The target is a DUF1450 domain-containing protein from Allobacillus.

Target sequence: MNPIIEFCVNNIASGSQEAFEKLEKDPSLDVIEYGCTSHCGICASFLFAIVNGEAVMADDPDELVDKVYKHLEENPLF

Starting antibody Fv, numbered sequentially along each chain (H: marks heavy, L: light, and target residues have no prefix): VH: EVQLVESGGGLVQPDGSLRLSCAVSGYSIAGGQGWNWIRQAPGKGLEWVASVYSPVYTKYNPSVKGRITISRDDSKNTFYLQMNSLRAEDTAVYYCARLRAAGDEGSQAVWGQGTLVTVSS VL: DIQLTQSPSSLSASVGDRVTITCRASQSLSDYGKNYLNWYQQKPGKAPKLLIYAASNLQSGVPSRFSGSGSGTDFTLTISSLQPEDFATYYCQQDLLSDATFGQGTKVEIK

Co-folded model of the target and the binder:
Amino acid sequence: MNPIIEFCVNNIASGSQEAFEKLEKDPSLDVIEYGCTSHCGICASFLFAIVNGEAVMADDPDELVDKVYKHLEENPLF
Amino acid sequence: EVQLVESGGGLVQPDGSLRLSCAVSGYSIAGGQGWNWIRQAPGKGLEWVASVYSPVYTKYNPSVKGRITISRDDSKNTFYLQMNSLRAEDTAVYYCARLRAAGDEGSQAVWGQGTLVTVSS
Amino acid sequence: DIQLTQSPSSLSASVGDRVTITCRASQSLSDYGKNYLNWYQQKPGKAPKLLIYAASNLQSGVPSRFSGSGSGTDFTLTISSLQPEDFATYYCQQDLLSDATFGQGTKVEIK
Repeated sequence: MNPIIEFCVNNIASGSQEAFEKLEKDPSLDVIEYGCTSHCGICASFLFAIVNGEAVMADDPDELVDKVYKHLEENPLF
Repeated sequence: EVQLVESGGGLVQPDGSLRLSCAVSGYSIAGGQGWNWIRQAPGKGLEWVASVYSPVYTKYNPSVKGRITISRDDSKNTFYLQMNSLRAEDTAVYYCARLRAAGDEGSQAVWGQGTLVTVSS
Repeated sequence: DIQLTQSPSSLSASVGDRVTITCRASQSLSDYGKNYLNWYQQKPGKAPKLLIYAASNLQSGVPSRFSGSGSGTDFTLTISSLQPEDFATYYCQQDLLSDATFGQGTKVEIK
């Protein structure tokens, strides 16, 4: 039961590429990219990922990775 | 109940190497939790050393970067601190800990009892 | 890098006194309506013990004479009526970032 981390392809193109690539290397995560979703407002203003259905937002890719892991720590699947 | 037990401490010569282990029971380390090493030199405060969140996400105190490596072995439910090029200032009690971020259900922080590392010439 | 500065570094007080310890962070520890600041107590030869989490929430099993307050960059730990068993060193710790930074500690000595 791996956590699901979703990236918007437009957000990747706008700056979240490094975060996507870093998280994709973690075999304990299911990292998925999709076309633009209903998060267009967030996408225009922030780098973001959807972590088990919840948006996590940051200003740069290193911060985004950190926030993804902190979110998982605060919200364990068990 | 979750328990953390450190091992591998002892006396080591300057410029030597030592590997500390933290055995975790009652919880799988392969989740999204951060697993930490914190040290305390004699008469000094607590100093965060390193954290491991996943095989690809580790964090280090800048003061130890390049000499110290944190890692984990999910099959043994154990995480490690490899220390190289040891100096007298690395003399400390080393604690392993889960420092879970605060949530609505309260903190689930868990600490080991500590293991002493002494670096002497 | 978040730096935490505690004040005072040490104090002496009598049993029954009200004790106040402050922690100042180099940046806000408030995010998503939560304050990512914890307080620990440590007695000699023992691992630290969590007292307060999320700035103001009392950890289970901790006496009600301990309380925490604050937000943003300024936080306070209060012991309302100091007891002999409260002789210890107290640390603030942030968990906003994965760098689990601690304050330098406050040693409380009983007169």

All structures and binding changes here are computed predictions, none confirmed by measurement.

## Variant 1

Swapping H:Gly32Val and L:Asp95Tyr is predicted to improve binding over the starting design. In CDR-H1, glycine only grazes the target, whereas valine packs against helical Tyr69 and Leu72. That nonpolar contact plausibly outweighs the losses, which include the backbone hydrogen bond from L:95 in CDR-L3 to Lys70. This variant becomes the reference.

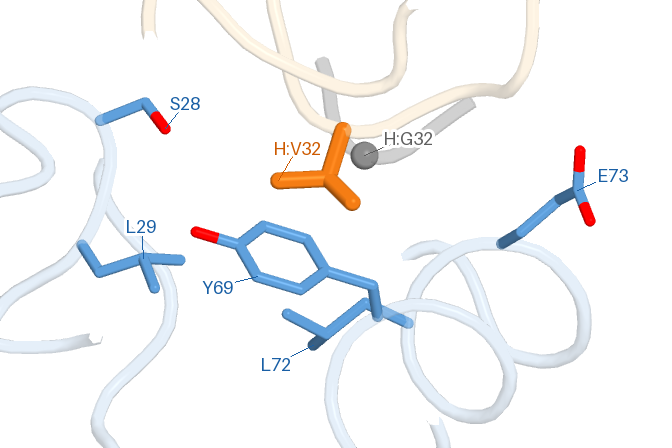
H:Gly32Val near Tyr69, Leu72 and Glu73, with the old side chain gray, the new one orange and target residues blue. The close-ups each come from a single predicted structure, whose polar contacts are dashed; the text counts only contacts that most of the models share.

## Variant 2

With L:Tyr95Asp and L:Ser98Thr, the modelled complex strengthens. The restored aspartate recovers the backbone hydrogen bond to Lys70. Threonine keeps serine's hydrogen bonds to Asp66 and, with its extra methyl group, also packs against Asp66 and Lys70. Either swap could be responsible, and both carry forward.

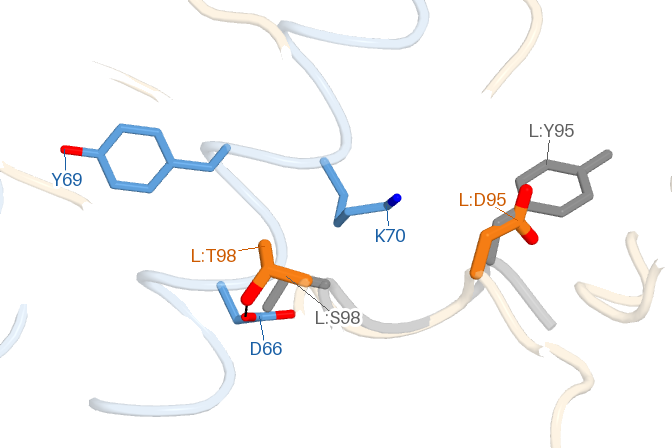
L:Ser98Thr and L:Tyr95Asp beside Asp66, Tyr69 and Lys70.

## Variant 3

Prediction places H:Ser54Tyr, L:Tyr36Phe and L:Leu96Phe far below the reference. No reliable pose emerges, so only the old contacts are known: H:Ser54 in CDR-H2 hydrogen-bonds to Asp26, L:Tyr36 in CDR-L1 rests against Glu74, and L:Leu96 skims Asp66 and Lys70. Crowding by the added rings is one possible cause.

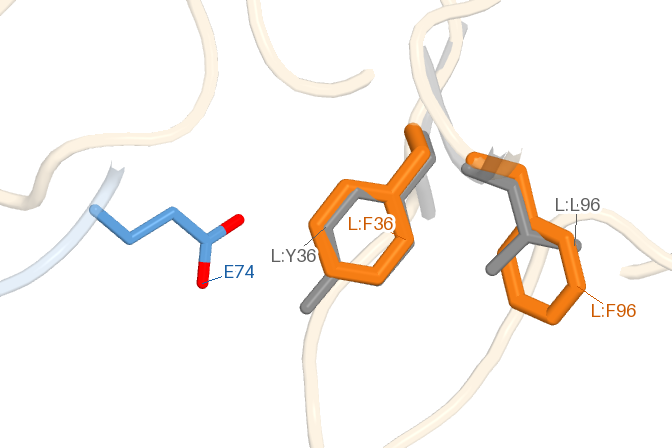
L:Leu96Phe and L:Tyr36Phe laid onto the reference pose, with Glu74 drawn.

## Variant 4

For H:Val32Asn, H:Tyr53Ser and H:Tyr57Arg, predicted affinity drops sharply. The three original residues all pack against Tyr69, and H:Tyr57 also covers Val65 and hydrogen-bonds to Asp66. The variant cannot be placed with confidence, perhaps because polar replacements dismantle this nonpolar cluster.

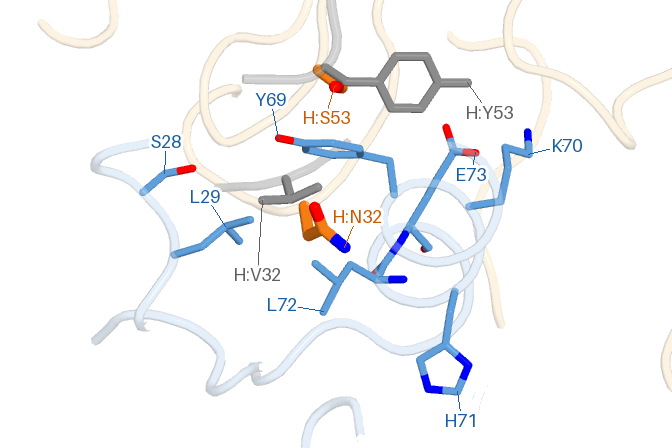
H:Val32Asn and H:Tyr53Ser laid onto the reference pose near Tyr69, Lys70, Leu72 and Glu73.

## Variant 5

Together, H:Gln33Arg, L:Tyr32Asn and L:Ala100Tyr appear beneficial to predicted binding. Glutamine hardly reaches Glu73, while the longer, positive arginine lies against it and forms a salt bridge. L:Asn32 gives up contact with Met57, and L:Tyr100 just brushes Glu73. Nearby, L:Leu97 gains packing on Lys67 as L:Asp31 loses its salt bridge there. Charge pairing is a plausible but unisolated contributor, and all three swaps join the reference.

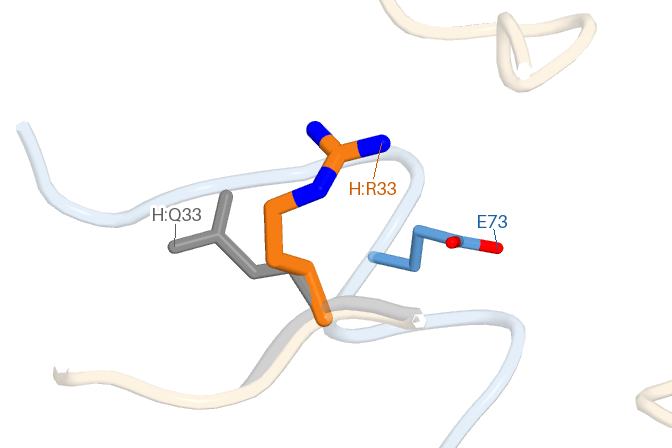
H:Gln33Arg beside Glu73.

## Variant 6

Introducing H:Ser54Gly and H:Tyr57Trp weakens predicted binding. Tryptophan keeps tyrosine's contacts and extends to Lys22 and Asp62, but glycine loses the hydrogen bond to Asp26. The broader footprint may not repay that loss, or the larger ring may itself fit less well.

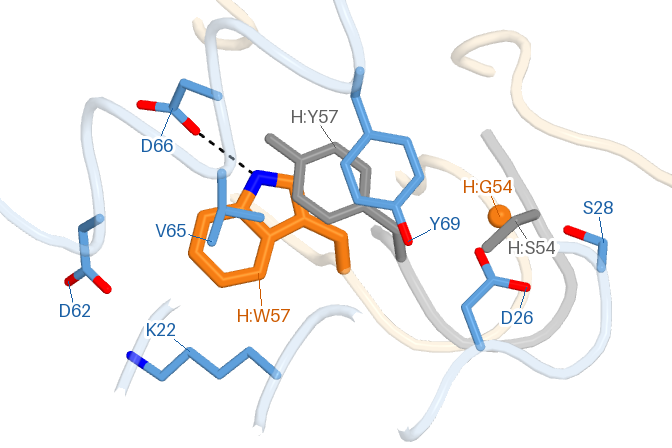
H:Tyr57Trp and H:Ser54Gly near Lys22, Asp26, Asp62, Val65, Asp66 and Tyr69.

## Variant 7

Owing to H:Arg33Gln and H:Tyr57His, the computed complex weakens. Histidine still packs against Val65 and Tyr69 and hydrogen-bonds to Asp66, while glutamine surrenders both the packing and the salt bridge at Glu73. That is the more visible loss, although the smaller ring could also matter.

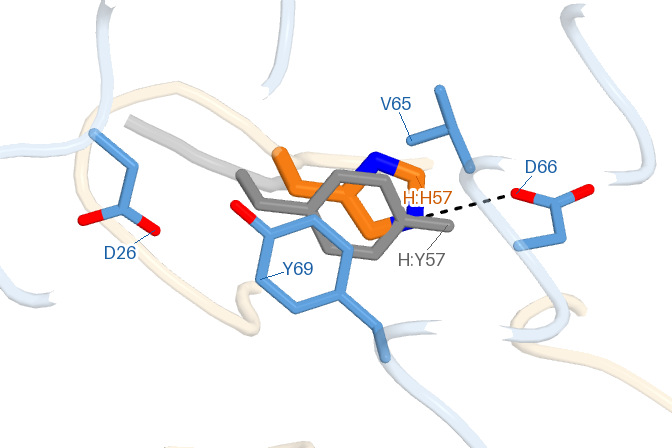
H:Tyr57His among Asp26, Val65, Asp66 and Tyr69.

## Variant 8

The combination of H:Ser54His, H:Ala101Tyr and L:Thr98Trp is predicted to fall far below the reference. Histidine bonds to Ser28 instead of Asp26, and neighboring H:Pro55 loses Pro27. The CDR-H3 tyrosine only grazes Glu74, while tryptophan adds packing and a hydrogen bond at Asp66. The disturbed grip on the target loop suggests that H:54 has little room for a ring.

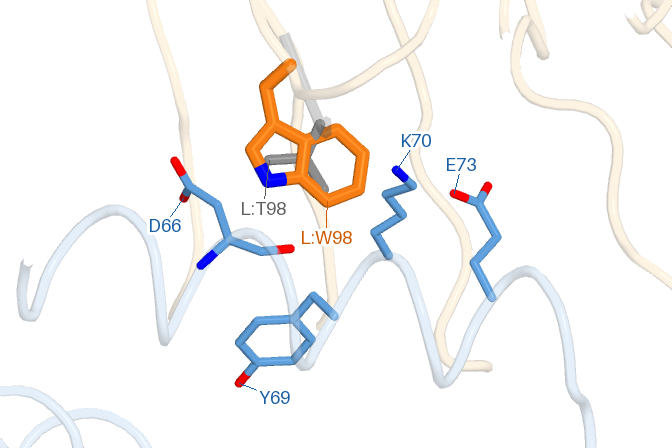
L:Thr98Trp beside Asp66, Tyr69, Lys70 and Glu73.

## Variant 9

With H:Val32Ile, H:Ser54Arg and L:Tyr100Trp, predicted affinity goes down steeply. Each swap enlarges a side chain, facing Tyr69 and Leu72, Asp26, and Glu73 respectively, and the pose becomes uncertain. Arginine could in principle pair with Asp26, but bulk at H:54 again accompanies a large decline, always alongside other swaps.

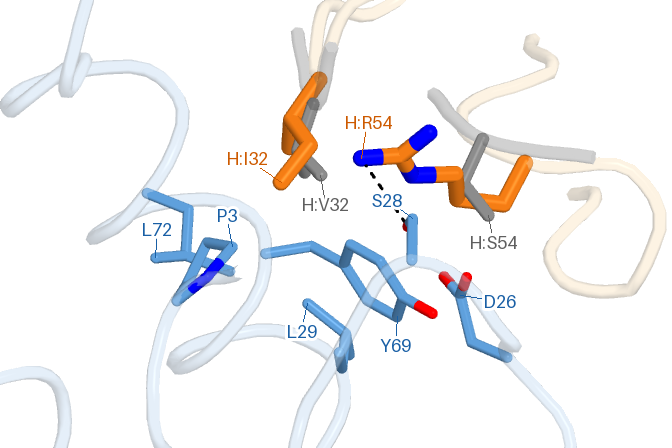
H:Val32Ile and H:Ser54Arg near Asp26, Ser28, Leu29, Tyr69 and Leu72.

## Variant 10

The pair H:Gly34Ser and H:Tyr57Glu appears highly detrimental to predicted binding. No dependable pose is found. In the reference, the H:Gly34 backbone hydrogen-bonds to Glu73, an approach that a side chain might obstruct. Glutamate at H:57 would remove the ring from Val65 and Tyr69 and bring negative charge toward Asp66.

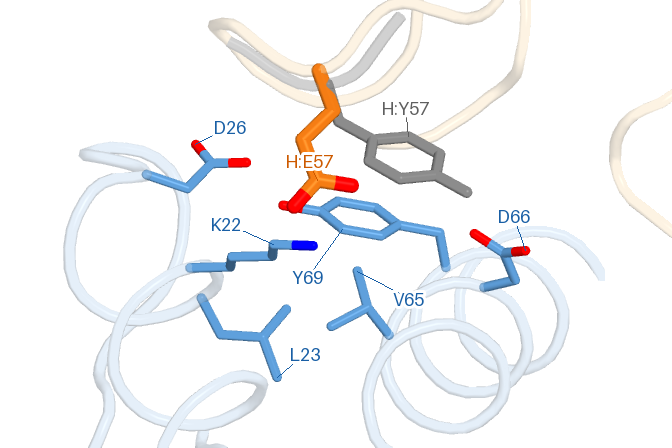
H:Tyr57Glu laid onto the reference pose near Asp26, Val65, Asp66 and Tyr69.

## Variant 11

Swapping H:Ala101Leu and L:Asp31Leu weakens modelled binding. H:Leu101 packs against Glu73, which alanine only skims, but the H:Arg33 salt bridge disappears and H:Tyr53 shifts from Tyr69 to Glu73. L:Leu31 loses aspartate's faint contact with Lys67, and possibly a helpful charge attraction.

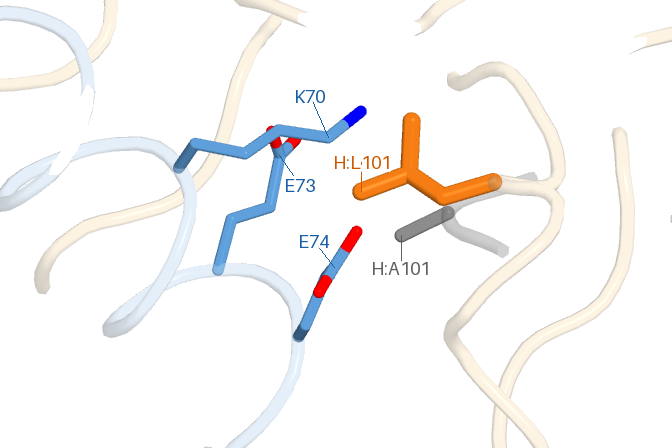
H:Ala101Leu near Lys70, Glu73 and Glu74.

## Variant 12

With H:Ala101Leu and L:Tyr36Asp, the predicted complex holds about as well as before. Leucine now only brushes Glu74. Aspartate trades tyrosine's packing on Lys70 and Glu74, and its hydrogen bond to Glu74, for a salt bridge with Lys70. It also sits near the like-charged Glu74, so gains and losses may cancel. The reference stays unchanged.

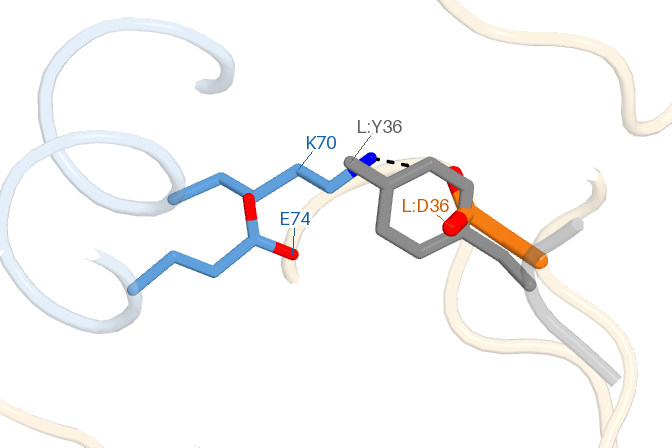
L:Tyr36Asp beside Lys70 and Glu74.

## Variant 13

Computation puts H:Tyr27Asn with H:Val56Asn far below the reference. H:27 makes no stable target contact with either residue, and H:Asn56 packs against Asp26 as valine does. Elsewhere, the H:Arg33 salt bridge and the H:Pro55 contact with Pro27 vanish. Altered loop shapes are possible, but the contacts do not explain so large a drop.

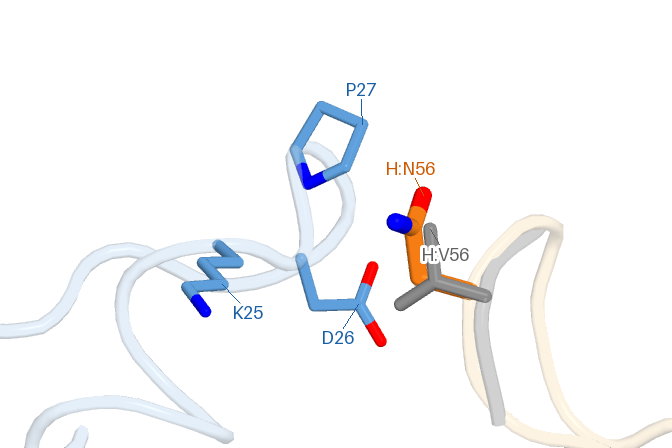
H:Val56Asn beside Lys25, Asp26 and Pro27.

## Variant 14

For H:Val32Gly and H:Arg33Gln, predicted affinity goes down. These reversions remove the packing against Tyr69 and Leu72 and the salt bridge to Glu73. New hydrogen bonds to Glu73 from H:Gln33 and H:Tyr53 apparently do not compensate, which supports the valine and arginine as a pair.

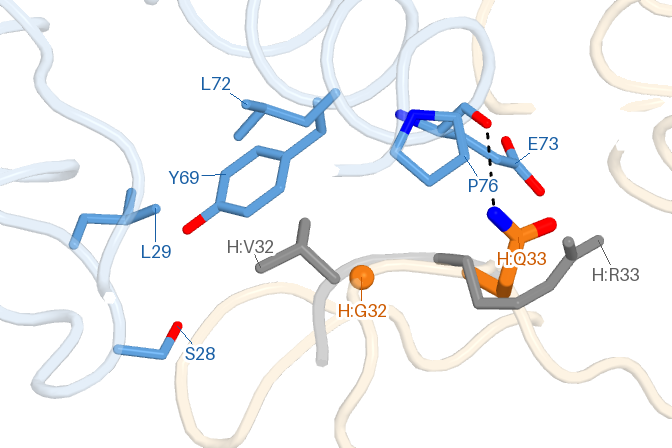
H:Val32Gly and H:Arg33Gln near Tyr69, Leu72 and Glu73.

## Variant 15

Together, H:Tyr27His and H:Asp104Ser appear largely inconsequential for predicted binding. Neither position contacts the target steadily, before or after. The H:Arg33 salt bridge is lost without an evident penalty, so that bond alone may not be decisive. Neither swap is kept.

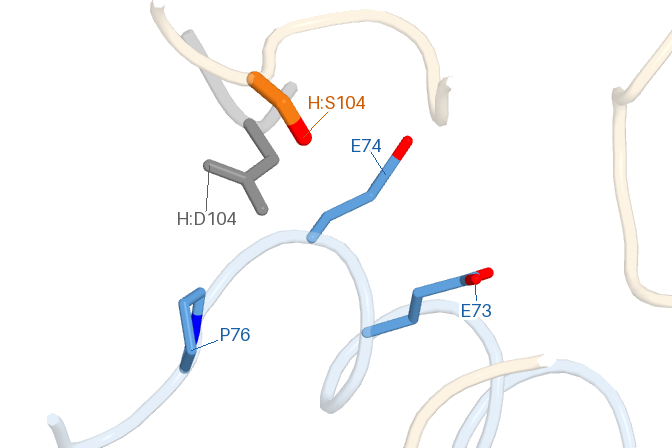
H:Asp104Ser with Glu73, Glu74 and Pro76.

## Variant 16

Introducing H:Ala101Ser and L:Asp99Pro is expected to weaken binding. Serine gains packing on Glu73, and L:99 stays off the target. However, L:Leu97 loses Asp66 and Lys67, and H:Tyr53 loses Tyr69. Proline's constrained backbone may reshape CDR-L3.

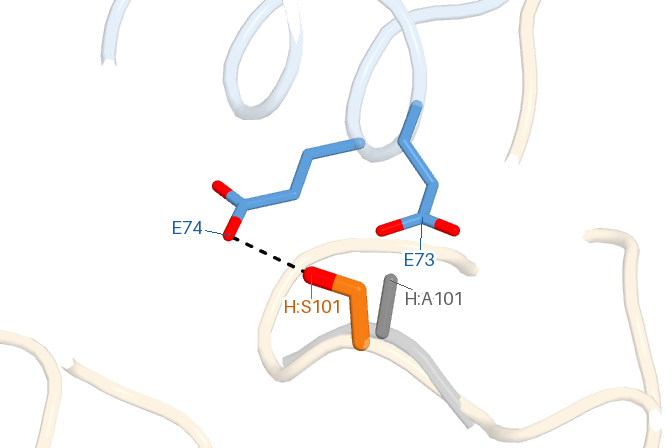
H:Ala101Ser beside Glu73 and Glu74.

## What the target wants

The best design is variant 5, which carries H:Gly32Val, H:Gln33Arg, L:Tyr32Asn, L:Ser98Thr and L:Ala100Tyr. It has a confidently modelled interface and is predicted to bind far better than the start.

Final sequence: VH: EVQLVESGGGLVQPDGSLRLSCAVSGYSIAGVRGWNWIRQAPGKGLEWVASVYSPVYTKYNPSVKGRITISRDDSKNTFYLQMNSLRAEDTAVYYCARLRAAGDEGSQAVWGQGTLVTVSS VL: DIQLTQSPSSLSASVGDRVTITCRASQSLSDNGKNYLNWYQQKPGKAPKLLIYAASNLQSGVPSRFSGSGSGTDFTLTISSLQPEDFATYYCQQDLLTDYTFGQGTKVEIK

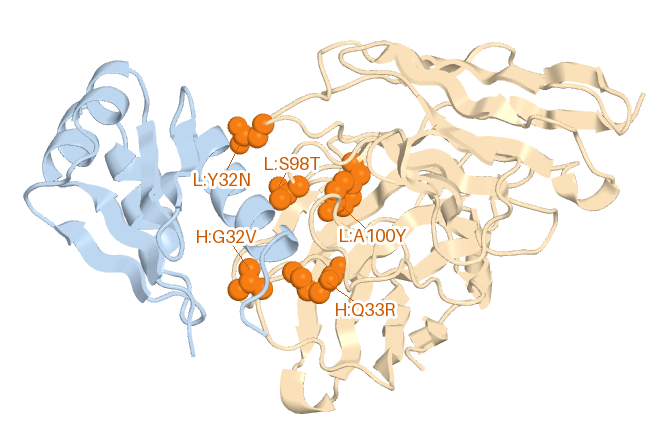
The final complex, with the target pale blue, the binder pale orange and side chains that differ from the start as orange spheres.

The predictions favor nonpolar packing around helical Tyr69, with valine at H:32 also reaching Leu72, tyrosines at H:53 and H:57, and threonine at L:98. Around this cluster they favor complementary charges: H:Arg33 at Glu73, H:Lys59 at Asp66 and L:Asp95 at Lys70. H:Gly34 and L:Tyr36 add hydrogen bonds to Glu73 and Glu74, and L:Leu97 covers Asp66 and Lys67. The Asp26–Pro27 loop appears best served by a small hydrogen-bonding serine at H:54, followed by H:Pro55 and H:Val56.

Because every variant combines swaps, individual preferences remain inferences. With that limit, the predictions argue against bulk at H:54, charged residues at H:57, polar replacements in the Tyr69 cluster and proline at L:99. Extra contact from larger side chains at H:57 or H:101 brings no predicted gain in the combinations tried.